The target is a putative snRNP Sm-like protein from Archaea.

Target sequence: MSGQQNVQRPLDALGKATNSPVLIKLKGDREFRGILTSFDLHMNLVLNDAEELKDGQVERRLGTVLIRGDNIVYISP

Starting nanobody, numbered sequentially along the chain: QVQLQESGGGLVQAGGSLRLSCTVSGRTSSDYVMGWFRQAAGKGREFVAAMMWSGAPAYHTDSVKGRFTISKDSAKNTMYLQMNSLKPEDTAVYYCAHLQWDGDYFPLDELDNWGQGTQVTVSS

Modelled complex:
Amino acid sequence: MSGQQNVQRPLDALGKATNSPVLIKLKGDREFRGILTSFDLHMNLVLNDAEELKDGQVERRLGTVLIRGDNIVYISP
Amino acid sequence: QVQLQESGGGLVQAGGSLRLSCTVSGRTSSDYVMGWFRQAAGKGREFVAAMMWSGAPAYHTDSVKGRFTISKDSAKNTMYLQMNSLKPEDTAVYYCAHLQWDGDYFPLDELDNWGQGTQVTVSS
């Protein structure tokens, strides 16, 4: 909480990104972007208006998706 | 294959409450998603709520936030949808779904395996 001492926890960053666009990289070189609407303590995510990317280009529009947190390489708010 | 059985539907006055149940049987992975969908007469299927069985987030679509609550009883392999402050526009057949999630992601707009449904009718 207010005593983080220069450590920003991943859940704090996700809280600030809620209802905002995010870029998600999964294992296996897969990328998604969408509006972050929900997450939990295991960093499982729900995105709205989600798009799957391949080589930086939209490959498929997915609507609302659940993403398993243990497959995430990084999240870019 | 997973087998799903819904119950708890019925007729209720606007402003009332119902609690739907969905019992899961058959072979499941230990890490799966359960959800509720609904379909009003003459309309397409609408996602309502979902949760990961292992303790992941509960997600509710905007039209039901604050009124509906998804929950579970792990010992009974049963999921619930508590529906409060019901409105006539909530009238629909409600389906539970077992969403196989043993990979990377799952589009909630795709129905994988669902039950026979239970009718909820909300009168004004």

All structures here are predicted, and every effect on binding is a model's judgement of the interface rather than a measurement.

## Step 1: Tyr59Leu + Asp104Glu + Asp109Tyr

The substitutions fall in the nanobody's CDR2 (Tyr59) and CDR3 (Asp104, Asp109). The model cannot place the starting design reliably, so these residues have no known partners. Computed binding stays about level. The variant's placement is just as uncertain, and the start remains the running best.

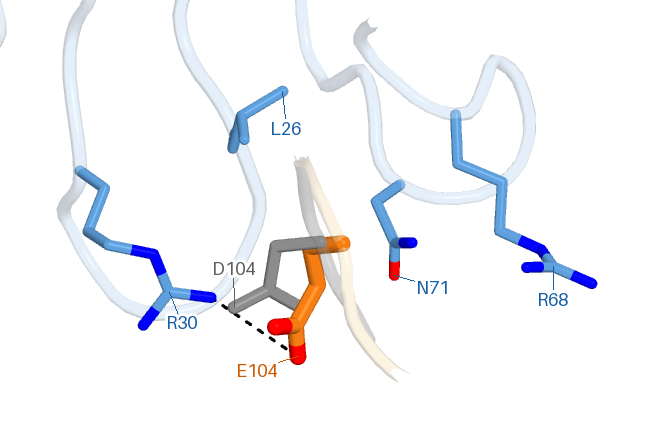
Asp104Glu near target Leu26, Arg30, Arg68 and Asn71, with the old side chain gray, the new one orange and target residues blue. These views use one predicted model apiece and draw its polar contacts as dashes; the text goes by what most predictions agree on, which may be fewer bonds.

## Step 2: Asp104Glu + Tyr105Trp

Two CDR3 neighbours, neither with assignable contacts, grow larger while keeping their acidic and aromatic character. Predicted affinity is essentially unchanged. No dependable binding geometry emerges, and neither substitution is kept.

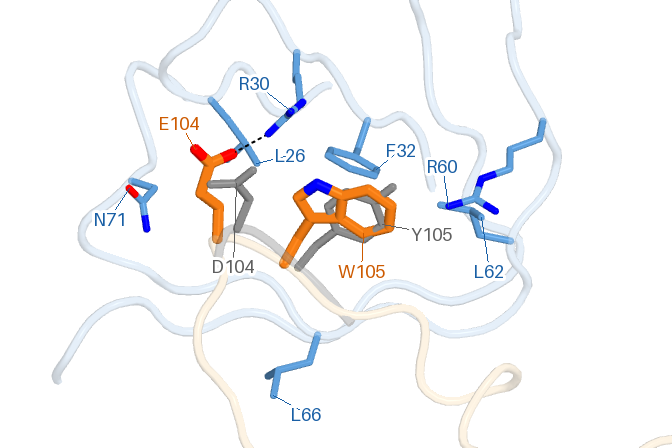
Tyr105Trp and Asp104Glu with target Leu26, Arg30, Phe32, Arg60, Leu62, Leu66 and Asn71.

## Step 3: Asp31Glu + Tyr59Arg + Gly103Arg

CDR1 gets a longer acid, while CDR2 and CDR3 each gain a positive charge, again at positions with no established partners. By the model, the variant is about as likely to bind as the start. It still has no settled position on the target, and the start is retained.

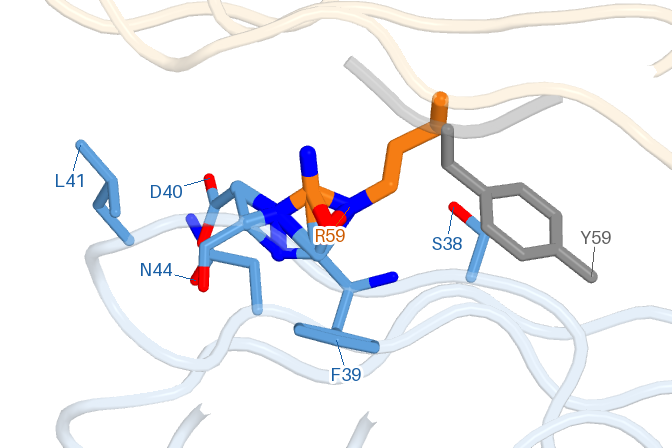
Tyr59Arg with target Ser38, Phe39, Asp40, Leu41 and Asn44, the old binder overlaid on the new pose.

## Step 4: Met52Trp + Phe106Val

A flexible methionine in CDR2 becomes a broad aromatic, and a phenylalanine in CDR3 becomes a small branched residue. Neither original has contacts that can be trusted. Computed binding goes up sharply, and the pair is carried forward as the running best.

The nanobody now docks in a defined way. Trp52 lies against target Asn44, Leu66 and Arg68, and Val106 makes a backbone-to-backbone hydrogen bond with target Leu66. Valine favours an extended chain, which may help CDR3 pair with this target strand, while tryptophan can cover both leucine and the long arm of arginine. The two contributions cannot be separated.

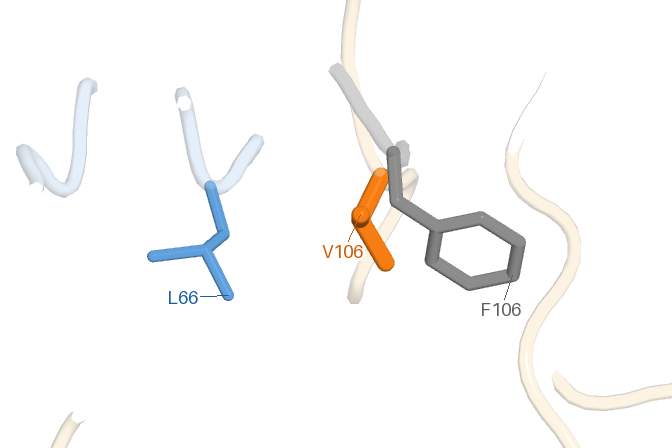
Phe106Val beside target Leu66.

## Step 5: Tyr59Val + Asp104Glu

In CDR2, Tyr59 hydrogen-bonds to target Ser38 and spreads over Phe39, Asp40, Asn44, Val46 and Leu66. In CDR3, Asp104 forms a salt bridge with target Arg30. The variant is expected to be a much weaker binder and is dropped.

Glu104 preserves the salt bridge and adds a backbone hydrogen bond to target Asn71, but Val59 reaches only target Asn44 and Leu66. The shrunken footprint at 59 is the likelier cause, though neither substitution is isolated.

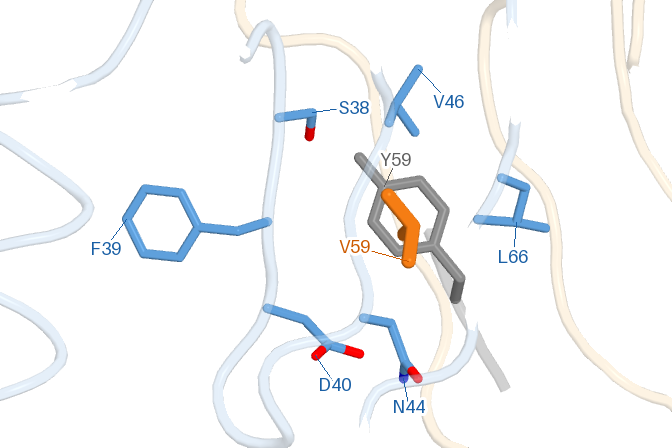
Tyr59Val with target Ser38, Phe39, Asp40, Asn44, Val46 and Leu66.

## Step 6: Trp101Asp + Val106Ala + Asp109Gly

All three are in CDR3. Trp101 rests on target Arg68, Val106 pairs with the backbone of target Leu66, and Asp109 hydrogen-bonds to target Thr64. Computed binding falls steeply, so the running best stands.

The model can no longer place the nanobody with confidence. Alanine and glycine favour a strand less than valine does or leave the chain more flexible, which may loosen CDR3, and losing the tryptophan surface could also contribute.

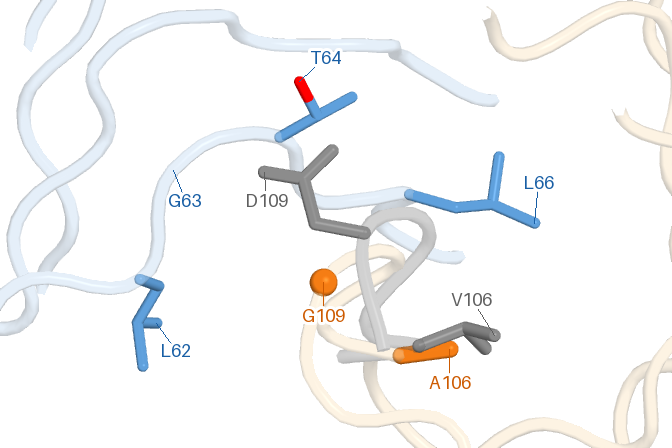
Val106Ala and Asp109Gly near target Leu62, Gly63, Thr64 and Leu66.

## Step 7: Asp104Leu

Asp104, the CDR3 salt-bridge partner of target Arg30, becomes a hydrophobic residue of similar shape. This is expected to reduce affinity greatly, and it is not kept.

Leu104 touches target Leu26, Arg30 and Asn71. In this background, the added packing apparently cannot make up for leaving the arginine without its acidic partner.

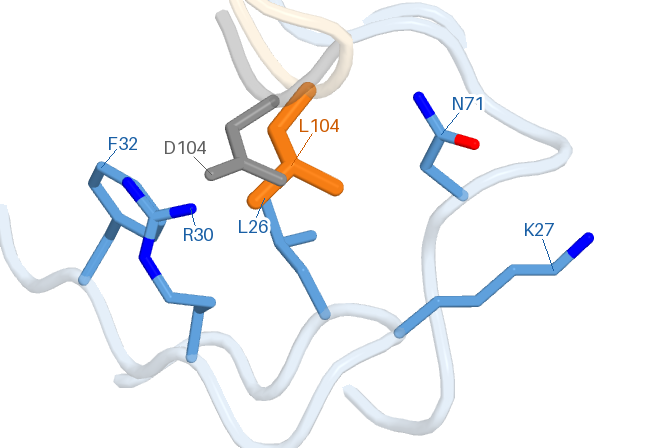
Asp104Leu with target Leu26, Lys27, Arg30, Phe32 and Asn71.

## Step 8: Gly55Asp + Asp104Leu + Pro107Leu

Gly55 in CDR2 has no consistent target contact, Asp104 pairs with target Arg30, and Pro107 in CDR3 only grazes target Thr64 and Val65. By the model, this combination is more likely to bind, and it becomes the running best.

Asp55 forms a salt bridge with target Arg68, and Leu107 meets target Leu62. Leu104 packs as in step 7, but the nanobody's Asp102 now takes over the bridge to Arg30, which may explain why leucine is tolerated here. Binder Pro57 also shifts from target His42 to Arg68. Since Asp104Leu alone lowers computed binding, the gain depends on one or both of its companions.

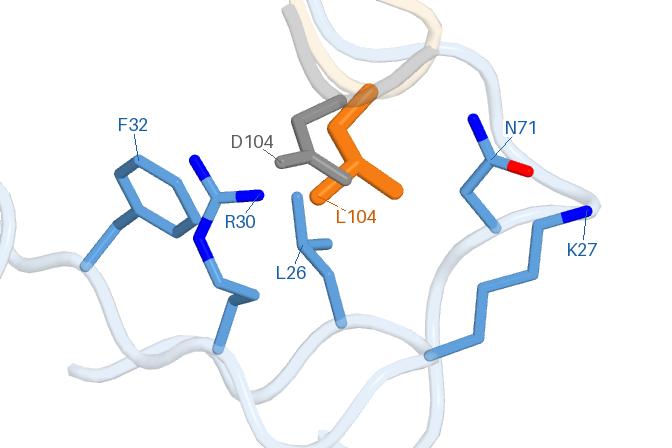
Asp104Leu among target Leu26, Lys27, Arg30, Phe32 and Asn71.

## Step 9: Tyr59Val + Tyr105Phe

Tyr59 covers its broad patch and hydrogen-bonds to target Ser38 and the Phe39 backbone. Tyr105 in CDR3 sits on target Phe32, Leu62 and Val65, with a hydrogen bond to Arg60. Computed binding goes down, and both tyrosines stay.

Phe105 keeps the packing but lacks the hydrogen bond. Val59 loses its hold on target Ser38 and Asp40, and the bridge from binder Asp102 to target Arg30 disappears. As in step 5, valine may be too small to replace the ring, although the cause could be shared.

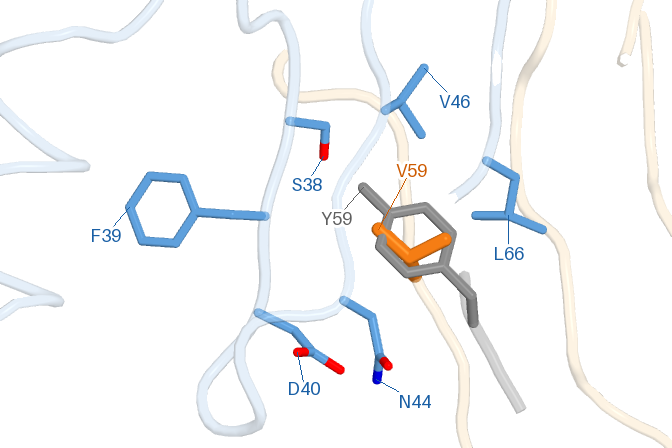
Tyr59Val beside target Ser38, Phe39, Asp40, Asn44, Val46 and Leu66.

## Step 10: Tyr59Phe + Val106Ile + Asp109Ser

Tyr59 bonds to target Ser38 and Phe39, Val106 pairs with and packs against target Leu66, and Asp109 bonds to the side chain and backbone of target Thr64. The model expects a weaker binder, leaving the running best in place.

Phe59 covers the same patch without the hydrogen bonds, though binder Asp62 picks up target Ser38. Ile106 keeps valine's contacts. Ser109 bonds to the backbone of target Leu62 and Thr64 but not to the threonine side chain. These modest differences do not single out a cause.

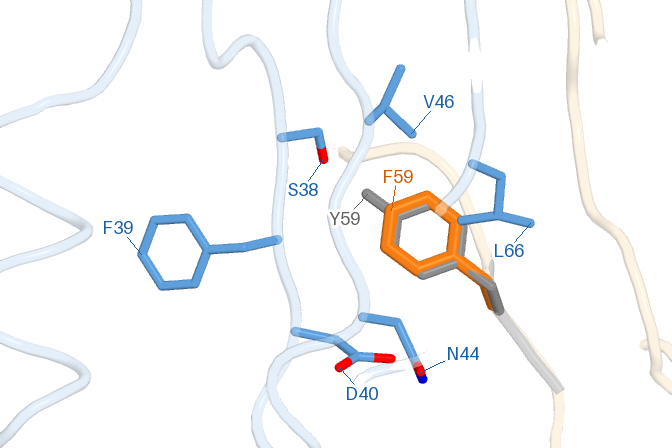
Tyr59Phe with target Ser38, Phe39, Asp40, Asn44, Val46 and Leu66.

## Step 11: Tyr59Asp

A short acid replaces the ring that spans target Ser38, Phe39, Asp40, Asn44, Val46 and Leu66. The substitution is expected to reduce affinity and is discarded.

Asp59 makes no lasting contact, and binder Asp102 again loses target Arg30. Aspartate is probably too short for this partly hydrophobic patch, and its charge is a poor match for target Asp40.

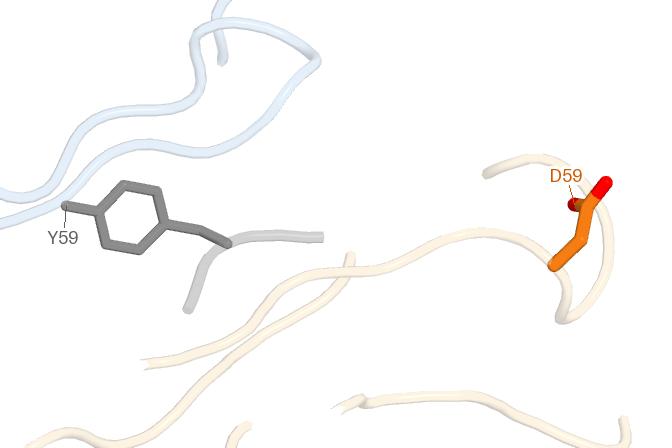
Tyr59Asp, with the old binder overlaid on the new pose and no target residue close enough to draw.

## Step 12: Trp52Asp

Trp52 in CDR2 lies across target Leu66 and Arg68. With aspartate there, the nanobody is far less likely to bind, by the model, so tryptophan stays.

Asp52 does not engage the target, despite the positive charge on Arg68. Binder Asp55 and Pro57 lose that arginine too. The indole ring appears to supply a surface that supports the surrounding CDR2 contacts, which a complementary charge cannot replace.

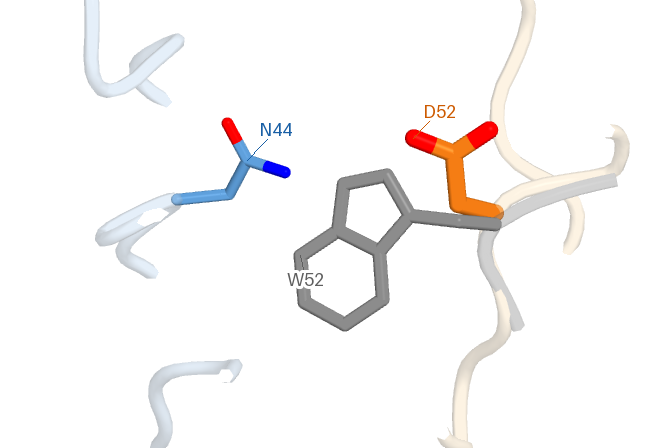
Trp52Asp near target Asn44, with the old binder overlaid on the new pose.

## Step 13: Pro57Thr + Tyr105Phe + Leu107Tyr

Pro57 in CDR2 touches target Arg68. In CDR3, Tyr105 bonds to target Arg60 and rests on Phe32, Leu62 and Val65, while Leu107 touches target Leu62. Predicted affinity declines, and none of the three is kept.

Locally the interface looks richer: Thr57 hydrogen-bonds to target Arg68, Phe105 also reaches target Leu26 and Ile67, and Tyr107 takes over the bond to target Arg60. The bridge from binder Asp102 to target Arg30 is lost, which may matter, but the contacts do not clearly explain the decline.

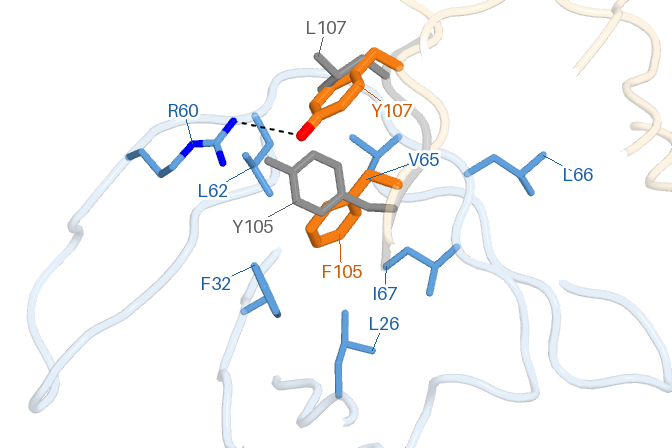
Tyr105Phe and Leu107Tyr with target Leu26, Phe32, Arg60, Leu62, Val65, Leu66 and Ile67.

## Step 14: Pro57Glu

Pro57, whose contact is with target Arg68, becomes a long, flexible acid. This is expected to enhance affinity, and Glu57 joins the running best.

The glutamate hydrogen-bonds to target His42 and Asn44 and lies against His42 and Arg68. Its reach probably lets it use polar groups that proline cannot, outweighing its closeness to the like-charged target Asp40.

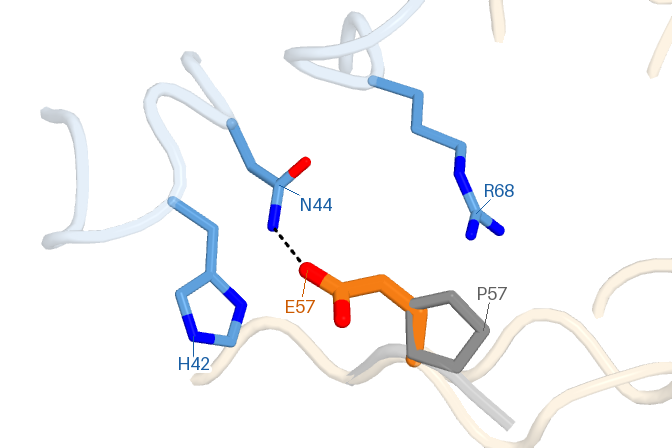
Pro57Glu with target His42, Asn44 and Arg68.

## Step 15: Tyr59Glu + Asp102Gly

Tyr59 bonds to target Ser38 and covers the neighbouring patch, while Asp102 in CDR3 bridges to target Arg30. Computed binding drops, and the running best is unchanged.

Glu59 keeps the Ser38 bond but gives up target Phe39 and Val46 and brings negative charge near target Asp40. Gly102 makes no stable contact. Either loss could be responsible, and new bonds from binder His60 and Lys65 to target Ser38 evidently do not compensate.

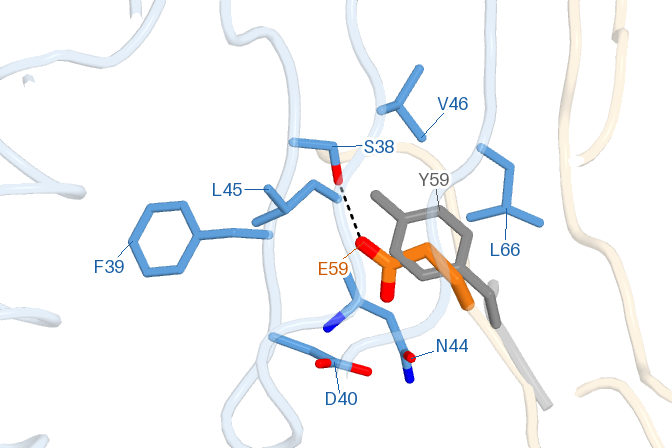
Tyr59Glu with target Ser38, Phe39, Asp40, Asn44, Leu45, Val46 and Leu66.

## Step 16: Glu57Ala + Tyr59Ile + Leu108Thr

Glu57 bonds to target His42 and Asn44, and Tyr59 holds its usual patch. Leu108 in CDR3 pairs with the backbone of target Thr64 and packs against Thr64, Val65 and Leu66. A far weaker binder is expected, and the set is dropped.

Ala57 only brushes target Arg68, and Ile59 misses target Ser38, Asp40 and Leu66. Thr108 keeps the backbone pairing but loses target Val65. Binder Asp102 also parts from target Arg30. The losses probably add up across both loops.

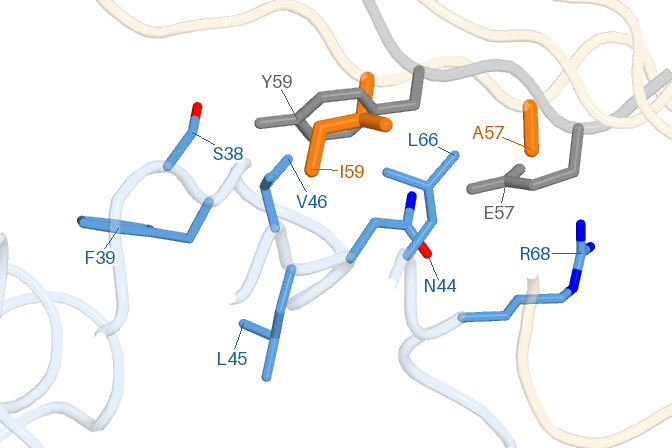
Tyr59Ile and Glu57Ala with target Ser38, Phe39, Asn44, Leu45, Val46, Leu66 and Arg68.

## Step 17: Trp52Val + Asp109Tyr

Trp52 covers target Leu66 and Arg68, and Asp109 hydrogen-bonds to target Thr64. Computed binding goes down by a wide margin, so both originals remain.

Val52 scarcely reaches target Arg68, Tyr109 touches Thr64 without hydrogen bonds, and binder Glu57 loses target His42. Together with step 12, this suggests that position 52 needs size, though the change at 109 may share the blame.

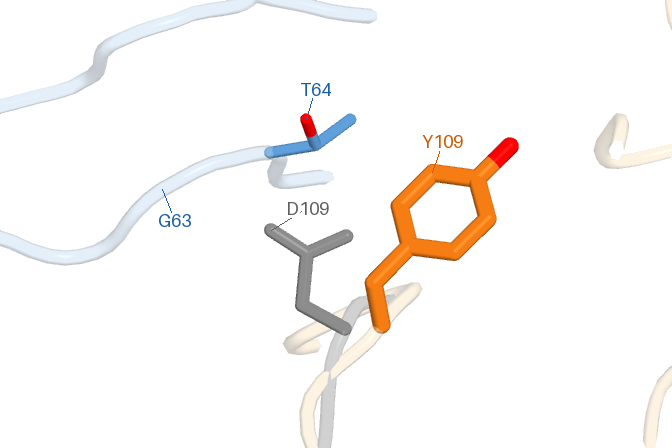
Asp109Tyr beside target Gly63 and Thr64.

## Step 18: Tyr59Phe

This removes only the hydroxyl from Tyr59, which bonds to target Ser38 while the ring covers the adjoining patch. Predicted affinity is about the same, and the running best keeps tyrosine.

Phe59 preserves the packing, and binder Asp62 supplies a hydrogen bond to target Ser38. The ring therefore seems to matter more than the hydroxyl. This also points toward Val106Ile or Asp109Ser as the cost in step 10, although that background still had Pro57.

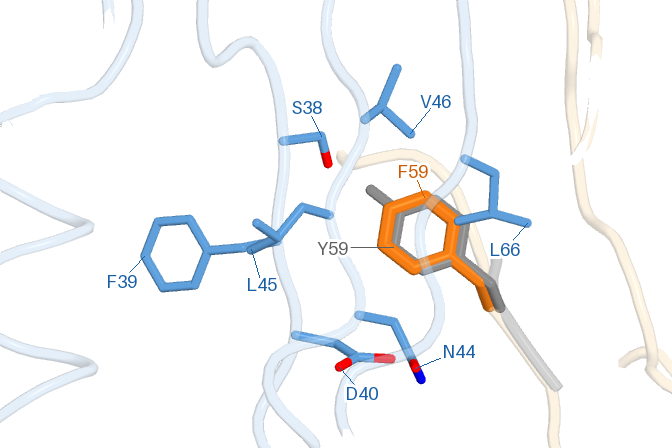
Tyr59Phe with target Ser38, Phe39, Asp40, Asn44, Leu45, Val46 and Leu66.

## The overall best design

The best design comes from step 14 and carries Met52Trp + Gly55Asp + Pro57Glu + Asp104Leu + Phe106Val + Pro107Leu. It has a confidently modelled interface and is expected to be a much stronger binder than the start.

Final sequence: QVQLQESGGGLVQAGGSLRLSCTVSGRTSSDYVMGWFRQAAGKGREFVAAMWWSDAEAYHTDSVKGRFTISKDSAKNTMYLQMNSLKPEDTAVYYCAHLQWDGLYVLLDELDNWGQGTQVTVSS

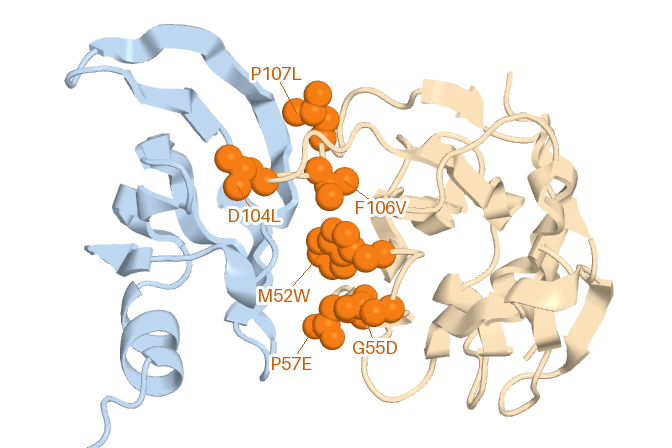
The final complex, with the target pale blue, the binder pale orange and side chains that differ from the start as orange spheres.

## What this target wants

The predictions favor a CDR3 that runs along the target's strand from Thr64 to Leu66, with backbone pairing from binder Val106 and Leu108 and hydrogen bonds from Asp109. Binder Leu104, Tyr105 and Leu107 add hydrophobic cover over target Leu26, Phe32, Leu62 and Val65. Target Arg30 appears to need an acidic partner, supplied by position 104 or 102.

In CDR2, the model favors large aromatics: tryptophan at 52 against target Leu66 and Arg68, and tyrosine or phenylalanine at 59 over target Phe39, Asn44, Val46 and Leu66. Acids suit the positions between them, with Glu57 reaching target His42 and Asn44 and Asp55 pairing with Arg68, though only Glu57 is tested alone.

The predictions argue against small or acidic residues at 52 and 59, and against leaving target Arg30 unpaired. Replacing Asp109 also never improves computed binding, although it is only tried alongside other substitutions.